# Reading the interface between a minibinder and an Htaa domain

The surface this binder covers is a patchwork of short helices, loops and a little strand, where aromatic rings and methionines lie among polar and charged side chains. It belongs to an Htaa domain-containing protein from Microbacteriaceae, and the sequence used may be a single domain of that protein.

Target sequence: MSALVWAVKRSLLGYVRGMSDGTVATAGGVHEGDAGFVFPGDGRVFSGSVTLTGHGGMMRVILADPALVTRGDTWMLEIADPDDGAARLPFATVAAFDGSTGTGVALTADGADLFFGPYEAGTPLEDFTIRA

The starting design is an 89-residue minibinder: QKLILYLKAEDINEKTEHKFLKLYYKIKPKAQKIFEKHPDNIEIFAKELKKLIKKEEKKSGMKLYAFRIKYKNKKTGKEVRKTVYLDSN

Co-folded model of the target and the binder:
Amino acid sequence: MSALVWAVKRSLLGYVRGMSDGTVATAGGVHEGDAGFVFPGDGRVFSGSVTLTGHGGMMRVILADPALVTRGDTWMLEIADPDDGAARLPFATVAAFDGSTGTGVALTADGADLFFGPYEAGTPLEDFTIRA
Amino acid sequence: QKLILYLKAEDINEKTEHKFLKLYYKIKPKAQKIFEKHPDNIEIFAKELKKLIKKEEKKSGMKLYAFRIKYKNKKTGKEVRKTVYLDSN
């Protein structure tokens, strides 16, 4: 059994929580700890979701079932594709992973598209840890 | 009909990100309405969108240098992309 501990992007969470209609919702066993959201899992495959909403429903971002994988020689956080339930979306690249901590986390182009445009490929995200 | 709009700002940092996000979400619904008026004419859409973005830029005090539109043409299945640079005129 393992857990992914990841705050995603603290500045974005602050923005969402500052809006009168902003929500940050967790589901599927995810809870928020001091260091970020805690996704339950096994190995490098995790379950549950975080959903960000606001702006009358115009902002709706679902980060579900993250997994740390390799694509080629690159570490990658992938998530469930919200538009195609059978697919995985390569959400963010990870510049370094030492077996427990991922650093240099940055949105892919596909990950940035989930926000419909305020972010772009290369936008930095928070470091994460995987706890055994 | 998913229009992806990217706004390119000159001076975004940790302290201005929230102002930028507010500007973005003010522009986005208006941009969607313009897109729906001109679904088959990207040149008219881009021209009208440029007017909107310059107006909102001026009101907000943020400096934008470009925008990019991206969508999938429903008739052809092809992705359409256009970048428009904002000059100071």
């Amino acid at each position: 059994m393992s857990a992914l501990v990841w705050a995603v992007k603290r500045s974005l969470l602050g923005y969402v929580r500052g809006m009168s209609d902003g929500t940050v919702a967790t589901a599927g066993g995810v809870h928020e700890g001091d260091a970020g959201f805690v996704f339950p899992g096994d190995g490098r495959v995790f379950s549950g979701s975080v959903t960000l909403t606001g702006h009358g429903g115009m902002m709706r971002v679902i980060l579900a079932d993250p997994a740390l994988v390799t694509r080629g020689d690159t570490w990658m956080l992938e998530i469930a594709d919200p538009d195609d339930g059978a697919a995985r979306l390569p959400f963010a690249t990870v510049a370094a992973f030492d077996g427990s901590t991922g650093t240099g986390v940055a949105l892919t182009a596909d990950g940035a598209d989930l926000f419909f445009g305020p972010y772009e490929a290369g936008t930095p995200l928070e470091d994460f840890t995987i706890r055994a | 009909q998913k229009l992806i709009l990217y706004l390119k700002a000159e001076d975004i940092n940790e302290k201005t990100e929230h102002k930028f996000l507010k500007l973005y979400y003010k522009i986005k619904p208006k941009a969607q309405k313009i897109f729906e008026k001109h679904p088959d004419n990207i040149e008219i859409f881009a021209k009208e969108l440029k007017k909107l973005i310059k107006k909102e830029e001026k009101k907000s005090g943020m400096k934008l240098y470009a925008f990019r539109i991206k969508y999938k043409n429903k008739k052809t299945g092809k992705e359409v992309r256009k970048t428009v640079y904002l000059d100071s005129n």

The binder meets the target mainly through its first helix and first strand. Each variant is made from the best design so far, the incumbent, and compared with it. All structures and binding effects here are model predictions, not experimental findings.

## 1. Glu17 to Ala

Glu17, in the binder's first helix, hydrogen bonds to the target's Ser11 and Tyr119. Changing it to Ala is predicted to be very harmful, and the binder can no longer be placed reliably. A methyl group has neither glutamate's reach nor its polar tip, and the site probably needs that combination.

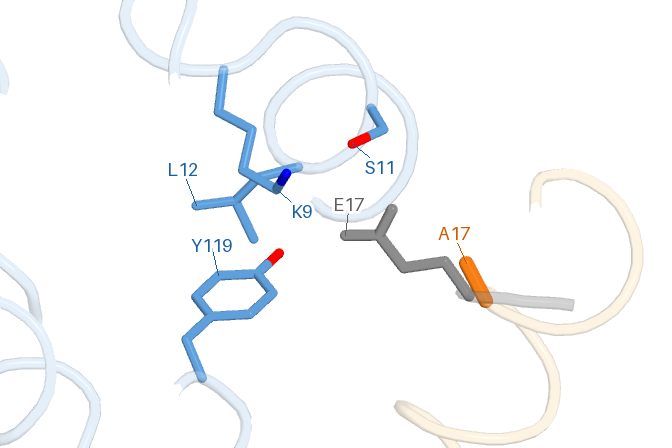
Glu17 to Ala, overlaid on the incumbent's pose near Ser11 and Tyr119, with the old side chain gray, the new one orange and target residues blue. These views use one predicted model apiece and draw its polar contacts as dashes; the text follows the consensus of the predictions, so the two can differ.

## 2. Leu21 to Lys

One helical turn along, the binder's Leu21 rests against the target's Tyr15 and Pro118. The Lys variant ranks far worse and has no dependable pose. The likely cost is putting a charge between two rings that offer mostly nonpolar surface.

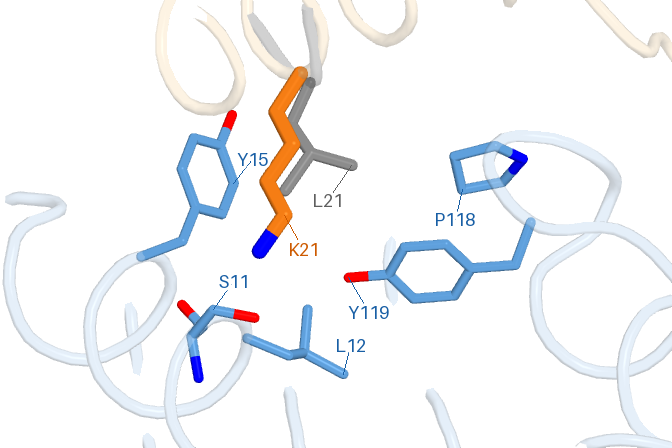
Leu21 to Lys, overlaid on the incumbent's pose near the target's Tyr15 and Pro118.

## 3. Ile4 to Asn and Leu21 to Arg

Ile4, on the binder's first strand, lies against the target's Asp113 and Phe116, while Leu21 contacts its Tyr15 and Pro118. Together, Asn and Arg are predicted to be very harmful, leaving the pose uncertain. Both replace hydrocarbon with polar groups, but their separate effects are unknown.

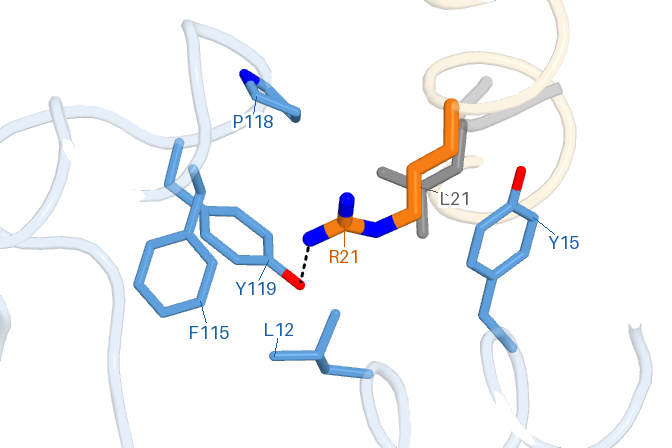
Leu21 to Arg, with the target's Leu12, Tyr15, Pro118 and Tyr119.

## 4. Leu21 to Thr

Here the leucine touching the target's Tyr15 and Pro118 becomes a smaller, uncharged threonine. This ranks worse. Thr21 keeps Tyr15 but loses Pro118, and the binder's His18 and Lys22 each give up an interaction with Tyr15. Threonine seems too short to span the site.

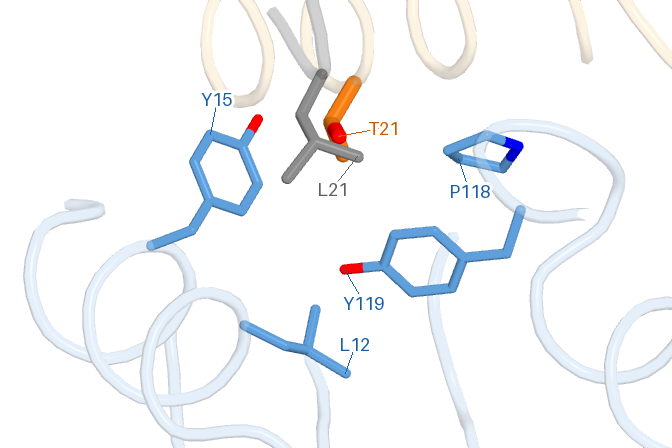
Leu21 to Thr, beside the target's Tyr15 and Pro118.

## 5. Lys70 to Leu

Lys70, on the binder's second strand, forms a salt bridge with the target's Asp113. Replacing it with Leu is predicted to be helpful, and this variant becomes the incumbent.

Leu70 has no lasting contact with the target, and the binder's His18 loses its hydrogen bond to the backbone of target Tyr15, so the contacts do not explain the gain. Leucine might suit the binder's own fold better, though that is speculation.

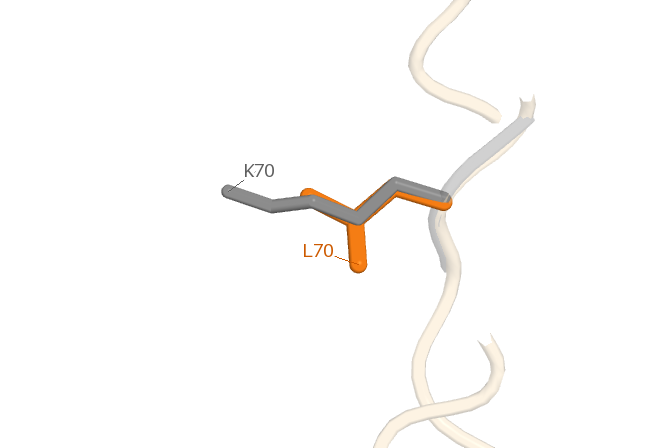
Lys70 to Leu, with the old binder overlaid on the new pose and no target residue near enough to draw.

## 6. Tyr25 to Val

The binder's Tyr25 extends from the first helix to the target's His55, Met58 and Met59. With Val there, the design ranks far worse and its placement becomes unreliable. Methionines mould well around aromatic rings, and a short, branched side chain probably cannot fill the same space.

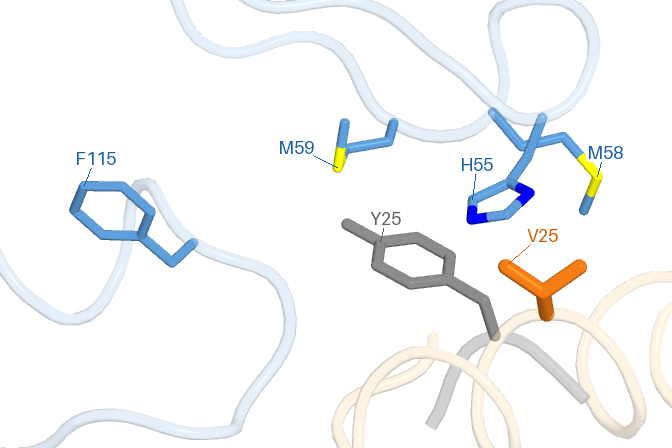
Tyr25 to Val, near the target's His55, Met58 and Met59.

## 7. Glu17 to Gly and Tyr25 to Phe

This variant removes the side chain that bonds to the target's Ser11 and Tyr119, and takes the hydroxyl off the ring beside its His55, Met58 and Met59. The pair is predicted to be very harmful, and no trustworthy pose emerges. Given the Ala result, losing Glu17 could account for this alone, so Phe25 cannot be judged.

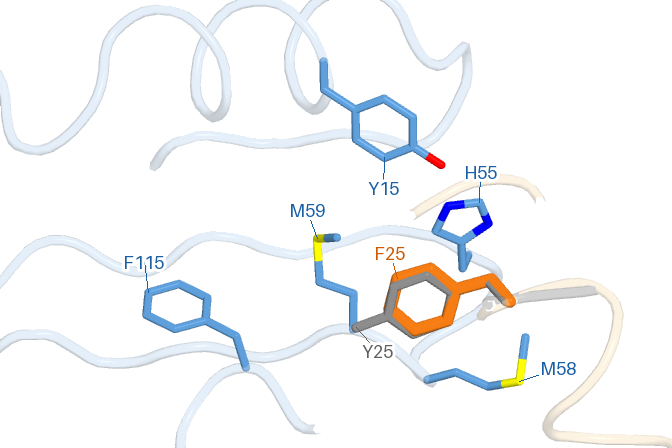
Tyr25 to Phe, overlaid on the incumbent's pose near the target's His55, Met58 and Met59.

## 8. Leu21 to Asp

Aspartate brings a negative charge to the leucine's place against the target's Tyr15 and Pro118. The variant ranks far worse, with no credible placement. Since Lys fares similarly, the problem appears to be burying a charge of either sign.

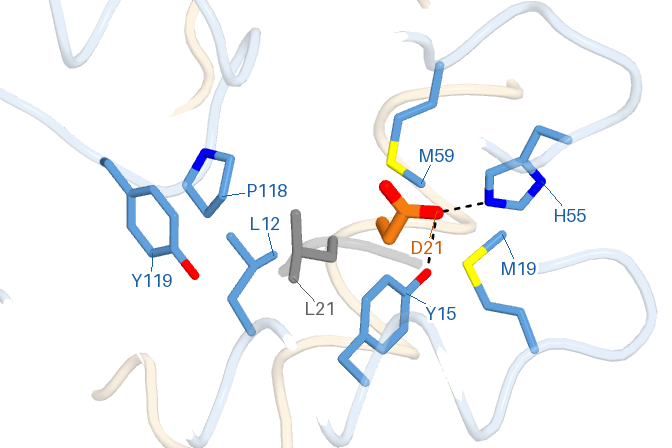
Leu21 to Asp, among the target's Leu12, Tyr15, Pro118 and Tyr119.

## 9. Phe20 to Arg

Phe20, in the binder's first helix, covers the target's Gly117 and Pro118. Arg in its place is predicted to be harmful. The arginine hydrogen bonds to the backbone of target Pro118, and the binder's Lys2 gains a salt bridge to target Asp83, but the ring's packing is gone. New polar contacts apparently do not make up for it.

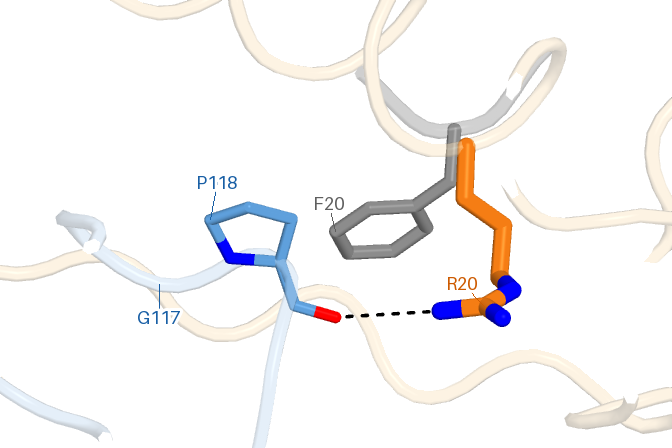
Phe20 to Arg, beside the target's Gly117 and Pro118.

## 10. Glu17 to Asp

Glu17 bonds to the target's Ser11 and Tyr119 and also leans on the latter. Asp keeps the charge while removing one methylene. The design ranks far worse.

Both hydrogen bonds survive, but the pose shifts: the binder's Phe20 leaves target Gly117, and its Tyr6 rearranges along the target. The shorter side chain may keep its partners only by pulling the rest of the interface out of position.

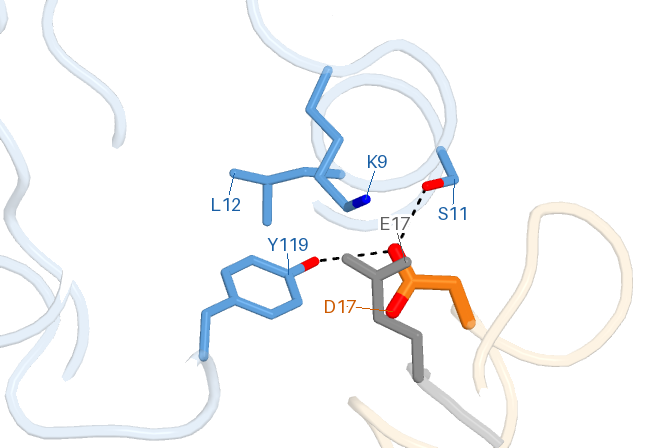
Glu17 to Asp, with the target's Ser11 and Tyr119.

## 11. Leu5 to Phe

Leu5, on the binder's first strand, only grazes the target's Phe116. The change to Phe is predicted to be harmful. The larger ring merely brushes the target's Phe116 and Gly117, and these contacts give no clear reason for the decline.

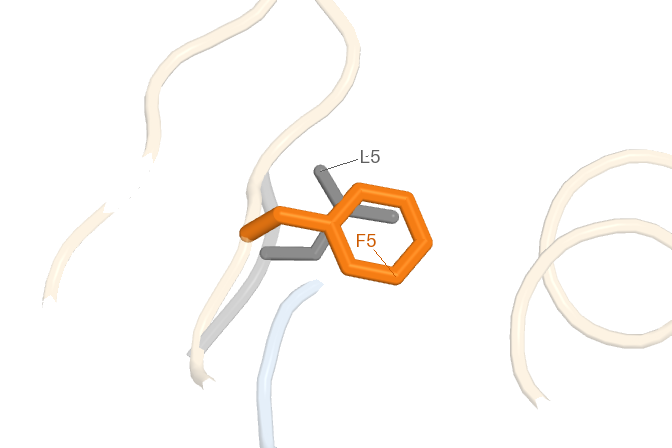
Leu5 to Phe, with the old binder overlaid on the new pose and no target residue close enough to show.

## 12. Lys22 to Asp

The binder's Lys22, in the first helix, lies against the target's Tyr15 and hydrogen bonds to it through its own backbone. Reversing the charge ranks better, so Asp22 joins Leu70 in the incumbent.

Asp22 keeps both interactions and adds a side-chain hydrogen bond to the same tyrosine. A carboxylate is a good acceptor for a tyrosine hydroxyl, which plausibly explains the gain.

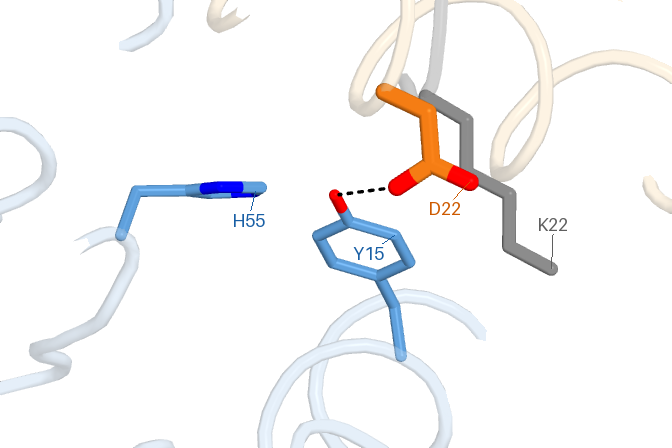
Lys22 to Asp, near the target's Tyr15 and His55.

## 13. Glu17 to Lys and Phe20 to Val

Glu17 engages the target's Ser11 and Tyr119, and Phe20 covers its Gly117 and Pro118. Changing both is predicted to be very harmful. Lys17 touches the target's Pro118 and Tyr119 without the old hydrogen bonds, while Val20 reaches only Pro118. The binder's Glu14 picks up target Lys9 and Ser11, evidently not enough. Either change could be responsible, or both.

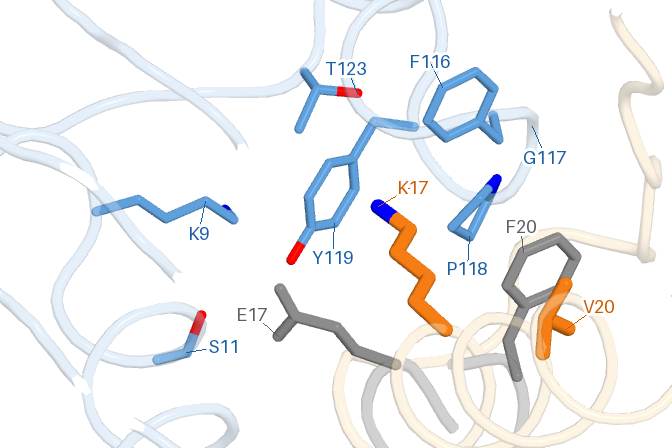
Glu17 to Lys and Phe20 to Val, with the target's Ser11, Gly117, Pro118 and Tyr119.

## 14. Pro29 to Met

Pro29 sits further along the binder's first helix, against the target's Met58. The Met variant ranks far worse. It still touches Met58, and the binder's Glu17 stops packing against target Ser11, a small difference for so large a drop. Proline may set a bend in the helix that the interface relies on.

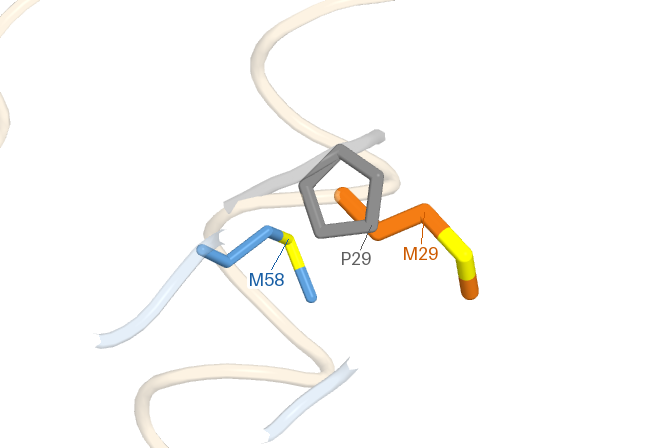
Pro29 to Met, next to the target's Met58.

## 15. Phe20 to Leu

Leucine keeps position 20 nonpolar but removes the ring over the target's Gly117 and Pro118. This is predicted to be harmful. Leu20 contacts only Pro118, and the backbone hydrogen bond between binder Leu7 and target Phe116 disappears. Glycine leaves the target's backbone exposed, and a flat ring probably covers it better than a branched chain.

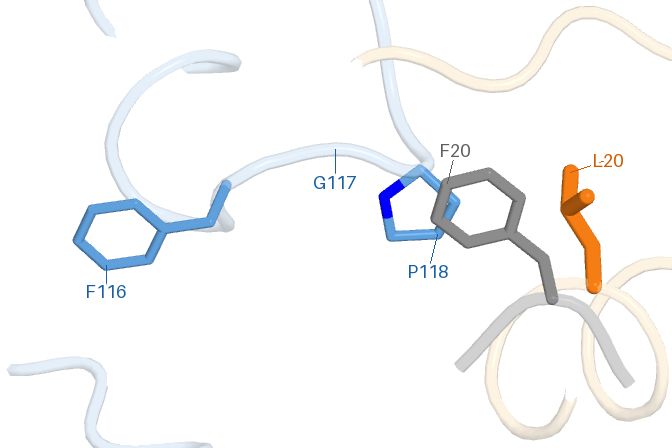
Phe20 to Leu, beside the target's Phe116, Gly117 and Pro118.

## 16. Glu17 to Ser

Serine puts a small hydroxyl in place of the glutamate bonded to the target's Ser11 and Tyr119. It ranks worse, though not drastically. Ser17 makes neither bond and hardly reaches the target. The binder's Glu14 instead bonds to target Ser11 and forms a salt bridge with target Lys9, which may soften the loss.

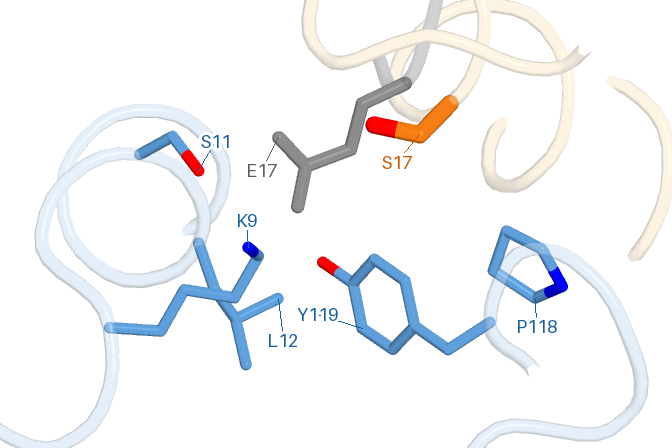
Glu17 to Ser, near the target's Lys9, Ser11 and Tyr119.

## 17. His18 to Lys

His18, in the binder's first helix, rests on the target's Tyr15 and hydrogen bonds to the backbone of its Ser11. Lys is predicted to be harmful here. It keeps the tyrosine contact but not the hydrogen bond, suggesting that a compact polar ring fits this spot better than a flexible chain.

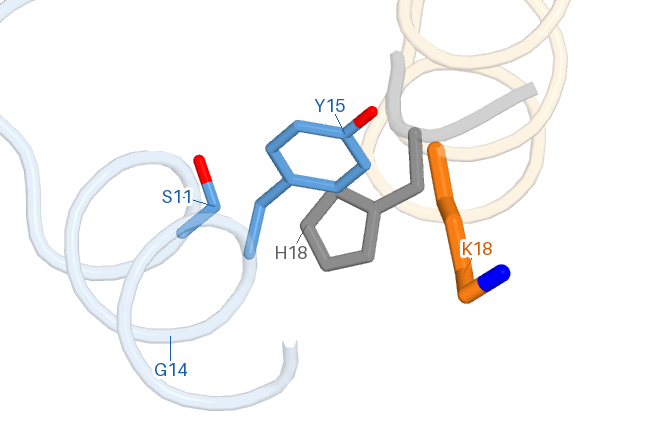
His18 to Lys, with the target's Ser11, Gly14 and Tyr15.

## 18. Phe20 to Ser

The ring over the target's Gly117 and Pro118 now becomes a small polar side chain. The result ranks far worse. Ser20 retains only Pro118, and the binder's Ile4 and Leu7 both lose their interactions with target Phe116. Bulk at position 20 seems to help keep the neighbouring strand seated.

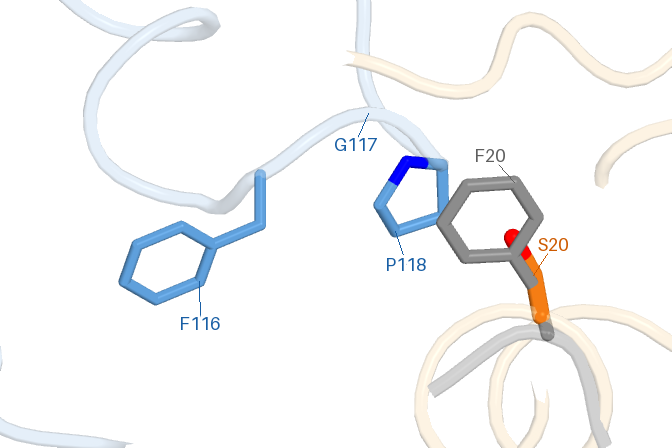
Phe20 to Ser, beside the target's Phe116, Gly117 and Pro118.

## 19. Tyr6 to Trp and Leu21 to Phe

Tyr6, on the binder's first strand, lies against the target's Asp113 and Phe116, and Leu21 contacts its Tyr15 and Pro118. Enlarging both is predicted to be helpful, and the pair enters the incumbent.

Trp6 keeps the old packing and hydrogen bonds to the backbone of target Asp113. Phe21 keeps its predecessor's partners and also reaches the target's Leu12 and Tyr119. Fuller packing may outweigh the loss of backbone-mediated hydrogen bonds at the binder's His18 and Asp22, but neither change can be credited alone.

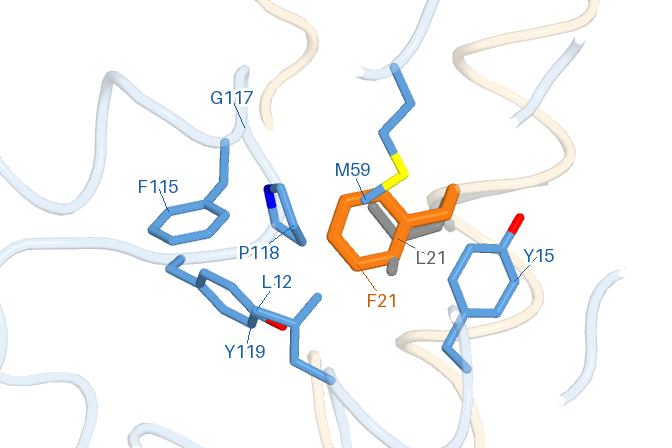
Leu21 to Phe, among the target's Leu12, Tyr15, Pro118 and Tyr119.

## The best design

The best design carries Tyr6 to Trp, Leu21 to Phe, Lys22 to Asp and Lys70 to Leu. It ranks far better than the start, and its interface is predicted with confidence.

Final sequence: QKLILWLKAEDINEKTEHKFFDLYYKIKPKAQKIFEKHPDNIEIFAKELKKLIKKEEKKSGMKLYAFRILYKNKKTGKEVRKTVYLDSN

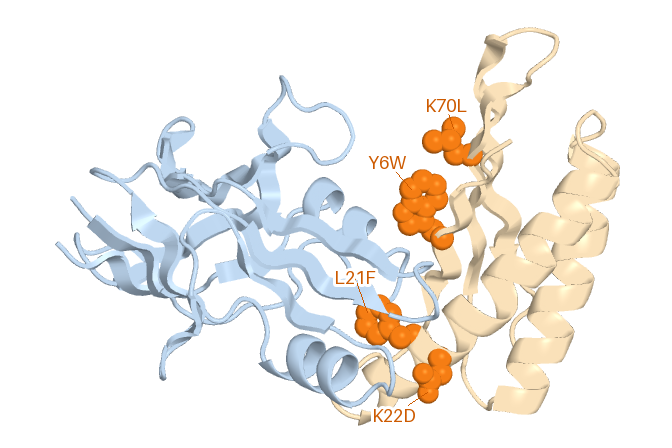
The final complex, with the target pale blue, the binder pale orange and side chains that differ from the start as orange spheres.

## What this target wants

The predictions favor a nonpolar centre on the binder's first helix. Position 20 does best with Phe, covering the target's Gly117 and Pro118. Position 21 suits Leu, or Phe when paired with Trp6, against the target's Tyr15 and Pro118. Tyr25 and Pro29 are worth keeping where the helix meets target Met58 and its neighbours.

Around that centre, they favor precisely placed polar groups: full-length Glu17 for the target's Ser11 and Tyr119, with His18 and Asp22 beside its Tyr15. On the first strand, the modelled interface uses an aromatic residue at position 6 and a backbone bond from Leu7 to target Phe116. Position 70 does better as Leu, and the binder's Lys8 and Arg68 supply the salt bridges to target Asp113 in the final model.

The predictions argue against charge at position 21, smaller side chains at 17, 20 or 21, Val at 25, Met at 29 and Phe at 5. At position 17, even keeping the same hydrogen bonds is not enough if the binder has to move to make them.